Side-chain replacements in a minibinder against a bacterial nucleotidyl transferase domain

The starting design was a helical minibinder of 94 residues, modelled with its first and third helices lying against a loop-rich surface of a bacterial polymerase nucleotidyl transferase domain-containing protein. All structures and binding outcomes described here were computed, not measured.

Target sequence: MPVRSLNSSVLNWPDHHQVIDEFKKWAEKYKQVSNIIKIGYFGSYATSSYGVGSDLDVIIILNESDIPFNRRSTRFDLTSISVPADLVIYTEKEWNMMKNSKFHQYIENNAKWIK

Starting design: SDKRLRRLLYLAYWAFRRALRFGGSREFLIKLMRIMIKLVKRLKDPEAKERQIRIAQHYQEKFREKFGDYDFGKDEDIDENEDLDDLEDYLENV

This is the structural model for those sequences.
Amino acid sequence: MPVRSLNSSVLNWPDHHQVIDEFKKWAEKYKQVSNIIKIGYFGSYATSSYGVGSDLDVIIILNESDIPFNRRSTRFDLTSISVPADLVIYTEKEWNMMKNSKFHQYIENNAKWIK
Amino acid sequence: SDKRLRRLLYLAYWAFRRALRFGGSREFLIKLMRIMIKLVKRLKDPEAKERQIRIAQHYQEKFREKFGDYDFGKDEDIDENEDLDDLEDYLENV
């Protein structure tokens, strides 16, 4: 079957448990990396509001980084996860500076941390 | 190798998401979709290929919602043996 059949409609979206298990497997290699302080997910998978087409939203907190904020996610590879994954990465300093933002409050209230 | 192909696919996905969010051109998004198709076709592991087909189809649907239909089914202009170093250099600079 040629790959060009990407025009085929496929609505068989992986279930929530599969996605979270894949995320946890993906994250295992990072649990021992000292520069990675926290790893978690947020958004629809963390609030049980997922459906067909839902992306996995991942957040990582690093101790430090020499990479510009808007390029940090390119240093990772989430293709072992069966749904599209969006990754946002902050340093601990940046995260602390955002302490009063709506996004910081949202994450602190809703994210599921595995590290 | 499949590992490198998946790495480049991830960069293409990242670039595609940014282009959709920040108003990238239709032609740029078509180029990224063609790159995704090239990379997926070269994957050897059937389970990895199936996952990446699903993800690429998702982005193809996002393209269609914004720009209307485009026939990505034609592949006579797709160089399946394109140098991965060239693709990586391109994707690192978008």

On the binder's first helix, Arg6, Arg7, Tyr10, Leu11, Tyr13 and Trp14 followed the target from Arg71 to Thr79, while Arg17 and Arg21 formed salt bridges with target Asp86. The third helix, from Arg51 to His58, covered the target's Thr79 to Pro84 loop and reached its Leu6, Trp13 and Pro14. The binder's C-terminal end held target Arg71.

The first variant, R18D, sharply decreased predicted affinity. Binder Arg18 had only grazed target Asn70, yet with aspartate the binder could not be placed reliably. So slight a contact did not explain the loss.

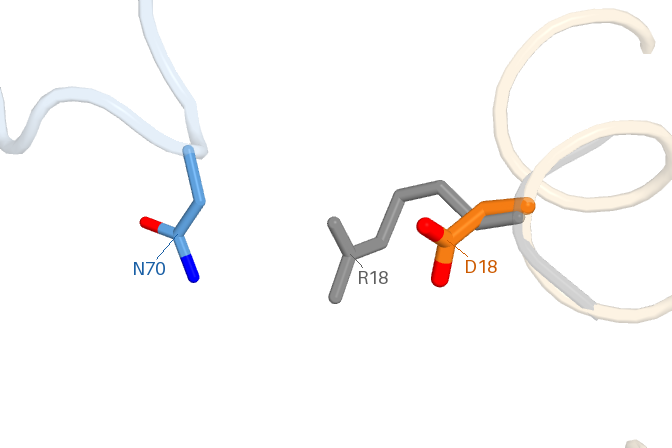
R18D overlaid on the earlier pose, with the old side chain in gray, the new one in orange and target Asn70 in blue. Throughout, dashed lines are the polar contacts of just the one model drawn; the discussion ignores those that don't recur across predictions.

Y13E/D75S was predicted to be very harmful. Binder Tyr13 had rested against target Thr79, whereas binder Asp75 had no steady partner, and the variant had no dependable binding mode. Losing the aromatic cover on the threonine was a plausible cause, though the replacements were not separated.

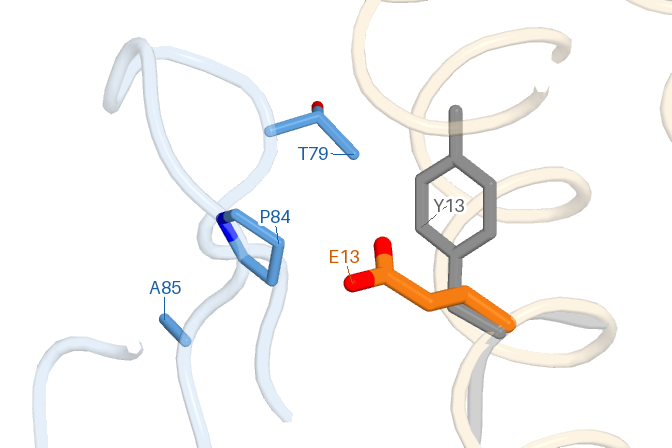
Y13E overlaid on the earlier pose, with target Thr79, Pro84 and Ala85.

With K49V, predicted affinity fell steeply. Binder Lys49, in the third helix, had made no lasting target contact, so the contacts did not account for the uncertain docking that followed. Valine's poor helix propensity may have played a part.

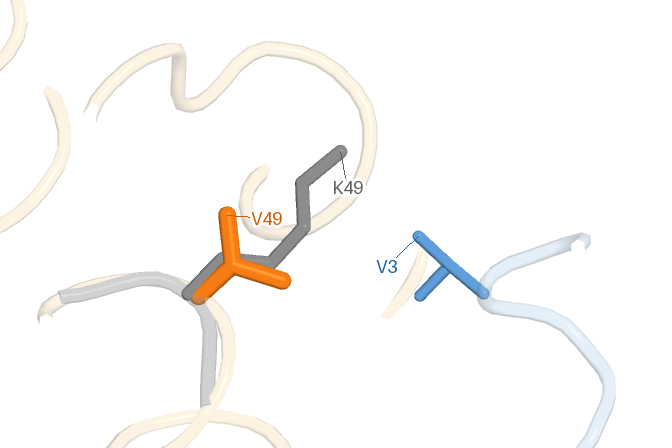
K49V overlaid on the earlier pose, with target Val3.

I53A/Q57A increased predicted affinity and became the working design. Both original side chains had leaned on target Leu6, and binder Gln57 had hydrogen bonded to the backbone of target Ser8. Of the two alanines, only Ala53 still brushed the leucine, but binder Arg51 gained contact with target Ile81, and binder Ile55 with target Ser82. The paired trimming perhaps let the third helix settle closer to that loop.

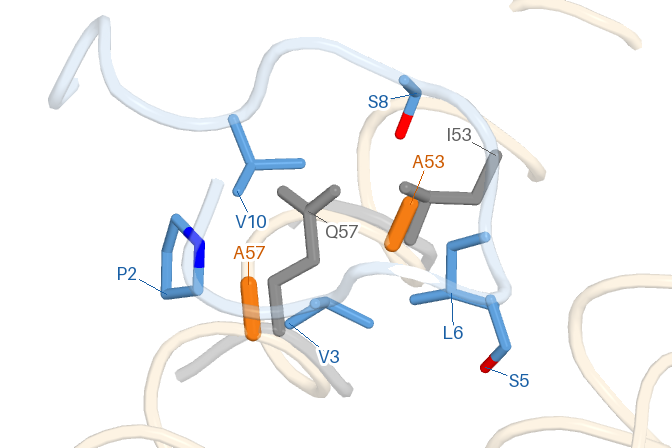
I53A/Q57A, with target Val3, Ser5, Leu6 and Ser8.

Y10S was predicted to be helpful and joined the two alanines in the working design. Binder Tyr10 had spread across target Phe76 to Thr79 and hydrogen bonded to the backbone of target Ser73. Serine touched only target Asp77, and binder Arg7 lost its bond to the backbone of target Phe76. A gain despite these losses suggested that the ring had been crowding the loop.

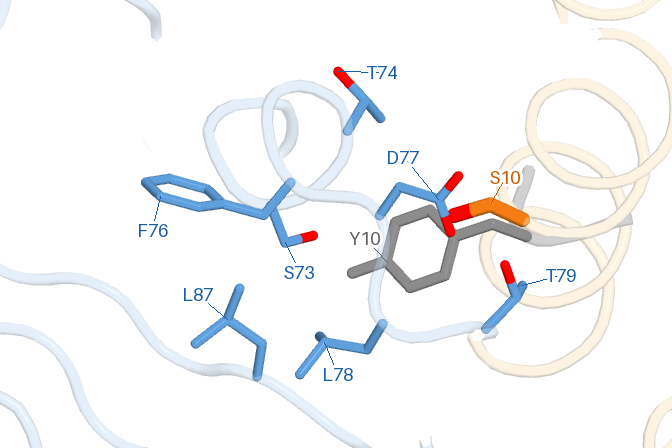
Y10S, with target Ser73, Phe76, Asp77, Leu78 and Thr79.

R6N/R17H brought a large decrease in predicted affinity, leaving the complex poorly defined. Binder Arg6 had hydrogen bonded to target Thr79, and binder Arg17 had engaged both target Asp86 and the backbone of Ala85. The shorter, largely neutral replacements probably lacked the reach and charge for this, although either could have dominated.

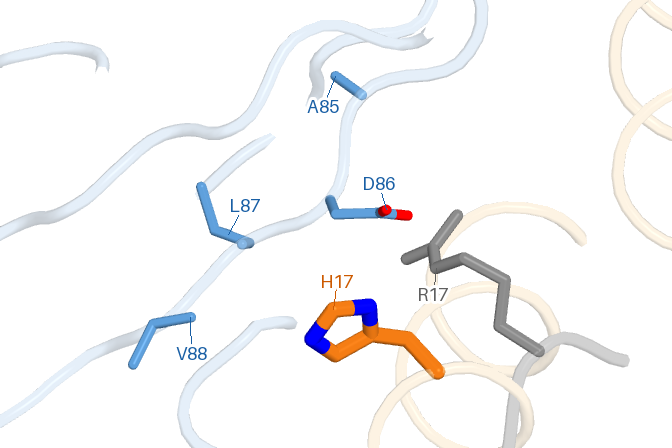
R17H, with target Ala85, Asp86, Leu87 and Val88.

R18D/H58Y was predicted to be harmless but no better, and was not kept. Binder His58 had sat among target Trp13, Gly53 and Pro84; tyrosine retained the proline contact and hydrogen bonded to target Asp55, while binder Asp18 found no steady partner. The pose shifted, with binder Trp14 leaving target Arg71 for backbone bonds at Ser73 and Phe76, and binder Arg17 losing its bond to target Ala85. Since R18D alone had been very damaging in the starting design, either the tyrosine or the intervening replacements may have compensated.

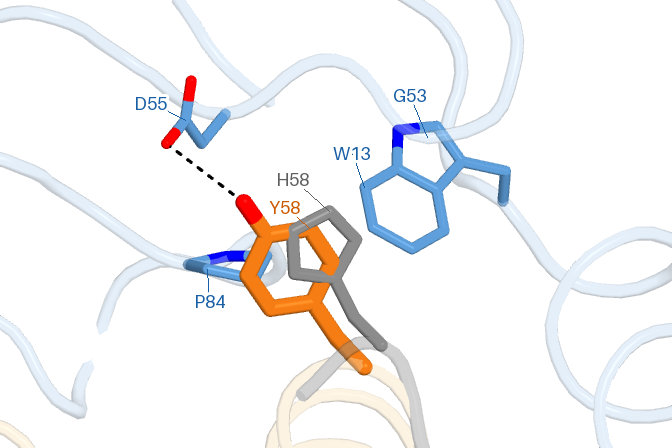
H58Y, with target Trp13, Gly53, Asp55 and Pro84.

Predicted affinity dropped far below that of the working design with R54H/I55R, and no convincing arrangement emerged. Binder Arg54 had lain against target Trp13 and Pro14 while bonding to the backbone of Ser82, and binder Ile55 had covered target Ser82, Val83 and Pro84. Shortening the first side chain and putting a charge against a largely nonpolar patch could both have contributed.

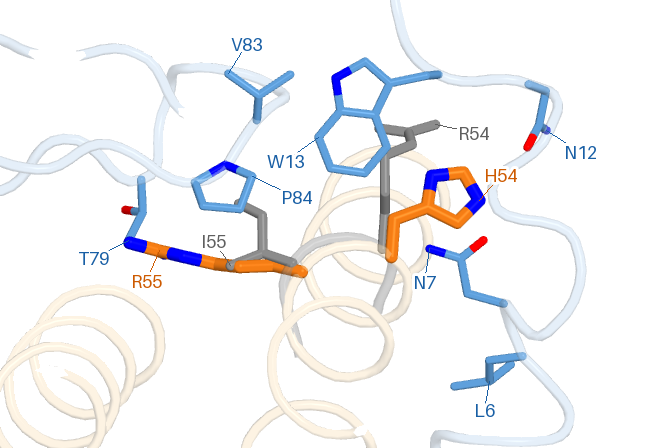
R54H/I55R overlaid on the earlier pose, with target Asn12, Trp13, Val83 and Pro84.

R54Q/G73Y was also predicted to be strongly harmful, with the binder's position left in doubt. Glutamine probably could not span target Trp13, Pro14 and Ser82 as arginine had. However, binder Gly73, a loop residue that skimmed target Pro2, may have supplied flexibility that tyrosine could not.

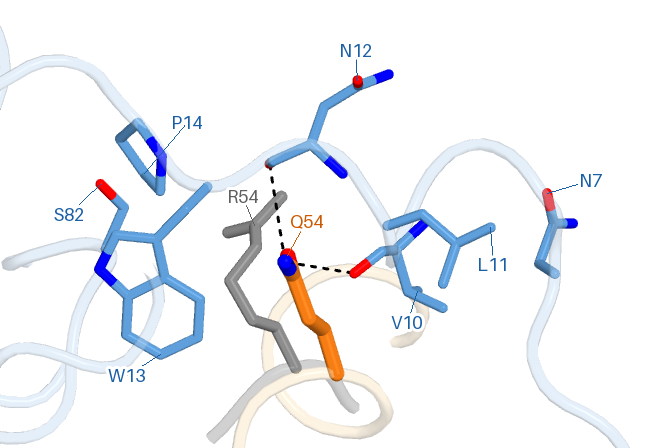
R54Q, with target Asn12, Trp13, Pro14 and Ser82.

R18Q decreased predicted affinity, though less drastically. The only contact lost was the light touch of binder Arg18 on target Asn70. Positive charge here may have helped at longer range, but the neutral result of R18D/H58Y showed that it was not required in every setting.

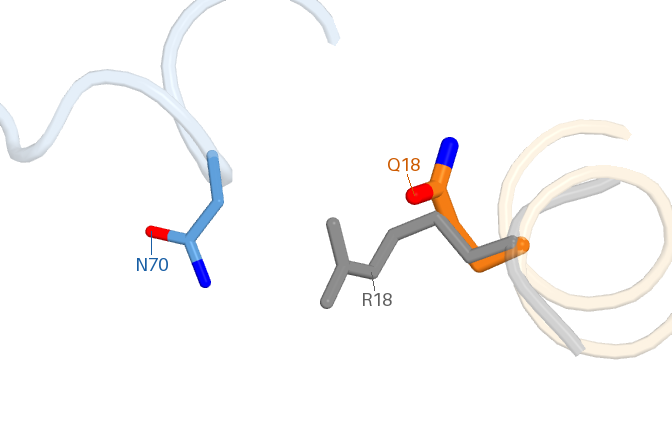
R18Q, with target Asn70.

R51Y caused a steep fall in predicted affinity. Binder Arg51 had run along target Ser80, Ile81 and Ser82 and hydrogen bonded to the backbone of Thr79. With tyrosine the docking became unreliable, perhaps because a rigid ring could not follow the loop as the flexible arginine had.

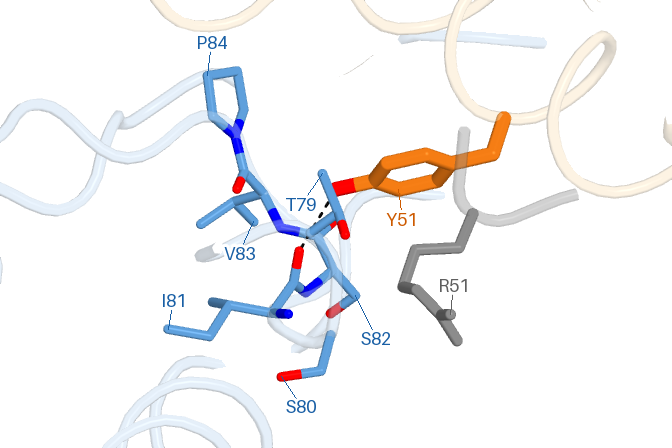
R51Y, with the target loop from Thr79 to Pro84.

At the same position, R51Q was predicted to be very harmful too. This variant still docked, with glutamine touching and hydrogen bonding to target Ser82, but the position lost its hold on target Thr79, Ser80 and Ile81. A new bond from binder Arg6 to the backbone of target Thr79 did not make up the difference. Both replacements pointed to a need for arginine's length, its charge or both.

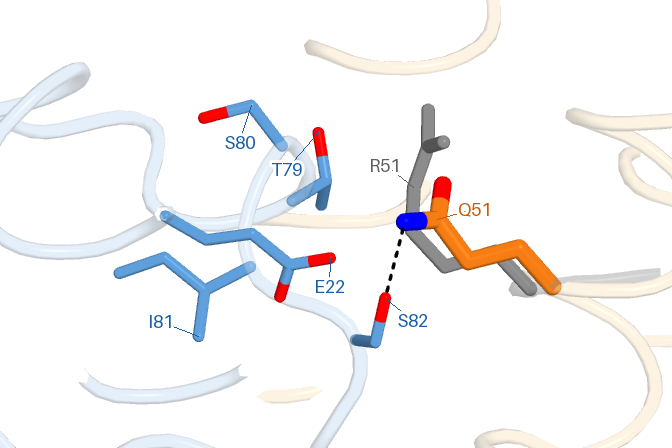
R51Q, with target Glu22, Thr79, Ser80, Ile81 and Ser82.

I55T greatly decreased predicted affinity. Threonine kept the contact with target Pro84 but gave up Ser82 and Val83. Binder Arg51 also lost target Ile81, and binder Trp14 moved from target Arg71 toward the backbone of Ser73 and Phe76. Threonine branches like isoleucine but is smaller and polar, so nonpolar bulk appeared to matter for seating this helix.

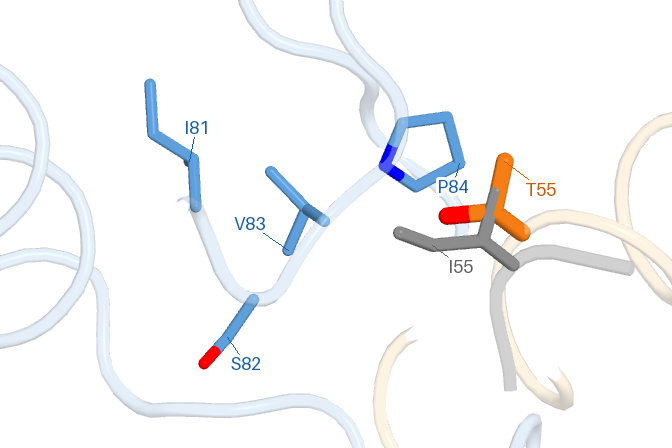
I55T, with target Ile81, Ser82, Val83 and Pro84.

For Y13G/R18H, the predicted loss of affinity was large, and the binder had no well-defined placement. The pair removed the ring lying on target Thr79 and the arginine near target Asn70, and glycine may also have loosened the first helix. Both variants lacking binder Tyr13 fared badly, but neither isolated it.

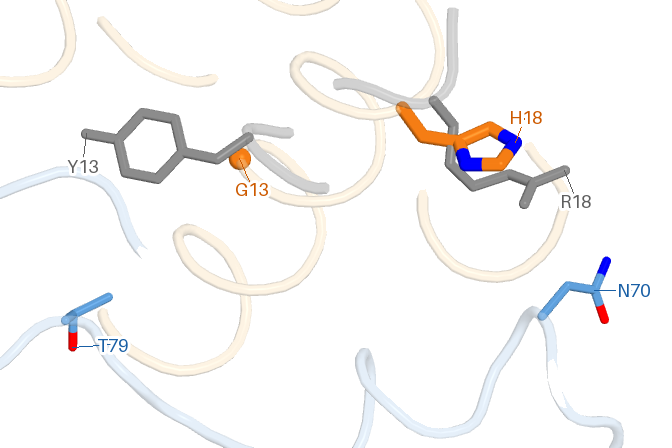
Y13G/R18H, with target Asn70 and Thr79.

R6K/R7V was predicted to do severe harm and gave no trustworthy complex. Binder Arg6 had contacted target Thr79 and Ser80, while binder Arg7 had bonded to the backbone of target Thr74. Lysine preserves charge but not arginine's hydrogen-bonding geometry, and a valine side chain offers neither, so either might have weakened this end of the helix.

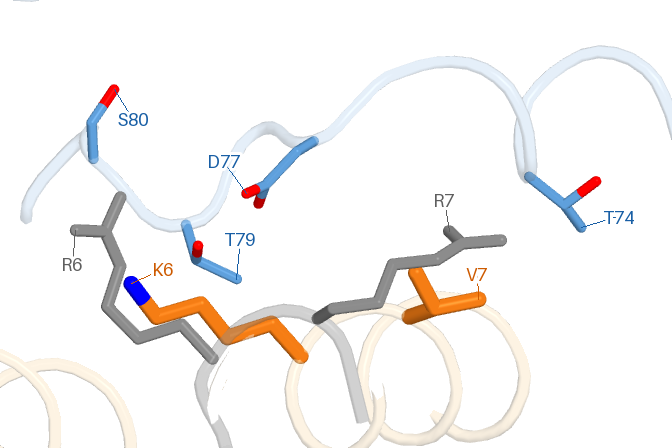
R6K/R7V, with target Thr74, Asp77, Thr79 and Ser80.

S10D/E50R lowered predicted affinity by a wide margin and left the binding mode unresolved. Binder Ser10 had touched target Asp77, so an aspartate there may have been repelled. Binder Glu50 had no regular target contact, but reversing its charge could have disturbed the binder itself.

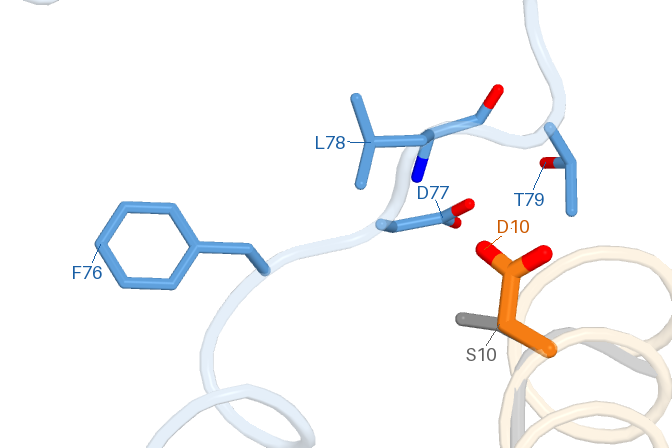
S10D overlaid on the earlier pose, with target Phe76, Asp77, Leu78 and Thr79.

S10Y/E50Y likewise produced a large decrease in predicted affinity, without a reliable fit. Restoring tyrosine beside target Asp77 reversed an earlier helpful replacement, consistent with crowding. Yet earlier designs had docked with binder Tyr10, so replacing binder Glu50 probably contributed as well, for reasons the contacts did not reveal.

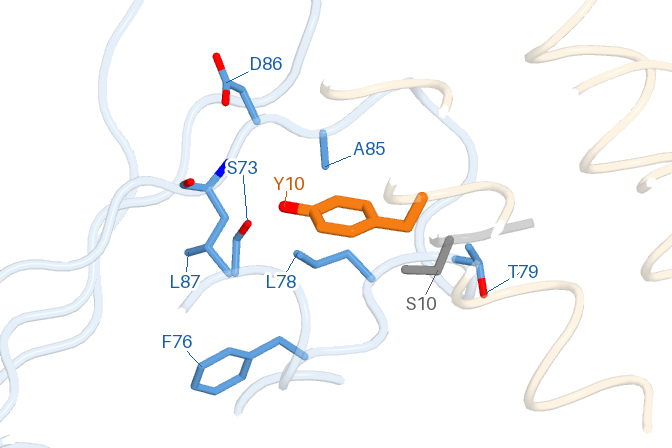
S10Y, with target Ser73, Phe76, Leu78 and Thr79.

The best design overall was therefore Y10S/I53A/Q57A, which had a confidently modelled interface and much higher predicted affinity than the start.

Final design: SDKRLRRLLSLAYWAFRRALRFGGSREFLIKLMRIMIKLVKRLKDPEAKERQARIAAHYQEKFREKFGDYDFGKDEDIDENEDLDDLEDYLENV

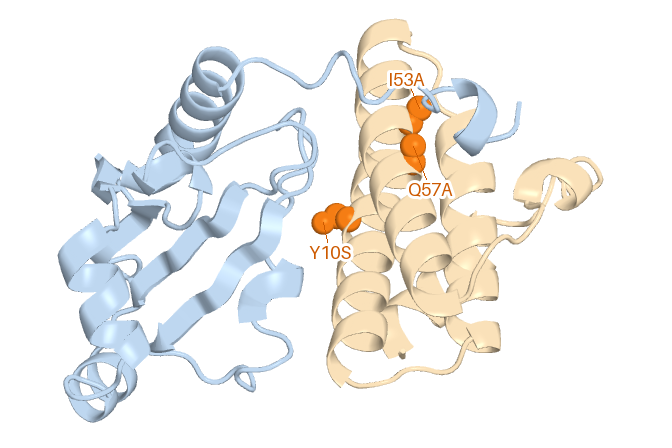
The final complex, with the target in pale blue, the binder in pale orange and the Y10S/I53A/Q57A side chains as orange spheres.

Against this target, the predictions favored two helices fitted closely around its Arg71 to Asp86 stretch. The clearest preferences lay on the binder's third helix: arginine at 51 to follow target Thr79 to Ser82, and a nonpolar isoleucine at 55 against target Val83 and Pro84. Paired replacements gave less direct support for keeping the binder's aromatic Tyr13 and its long, hydrogen-bonding arginines at 6, 7, 17 and 54. Binder Trp14, Arg21 and Gln52 also lined the interface but were never varied.

Small side chains were favored at binder position 10 and, as a pair, at 53 and 57, even though larger ones had touched more of the target. The predictions argued against shortening the interface arginines, making position 55 polar, or placing bulk or, more tentatively, negative charge at position 10. They also favored keeping binder Arg18 and Lys49, where replacements could be costly despite little or no contact with the target.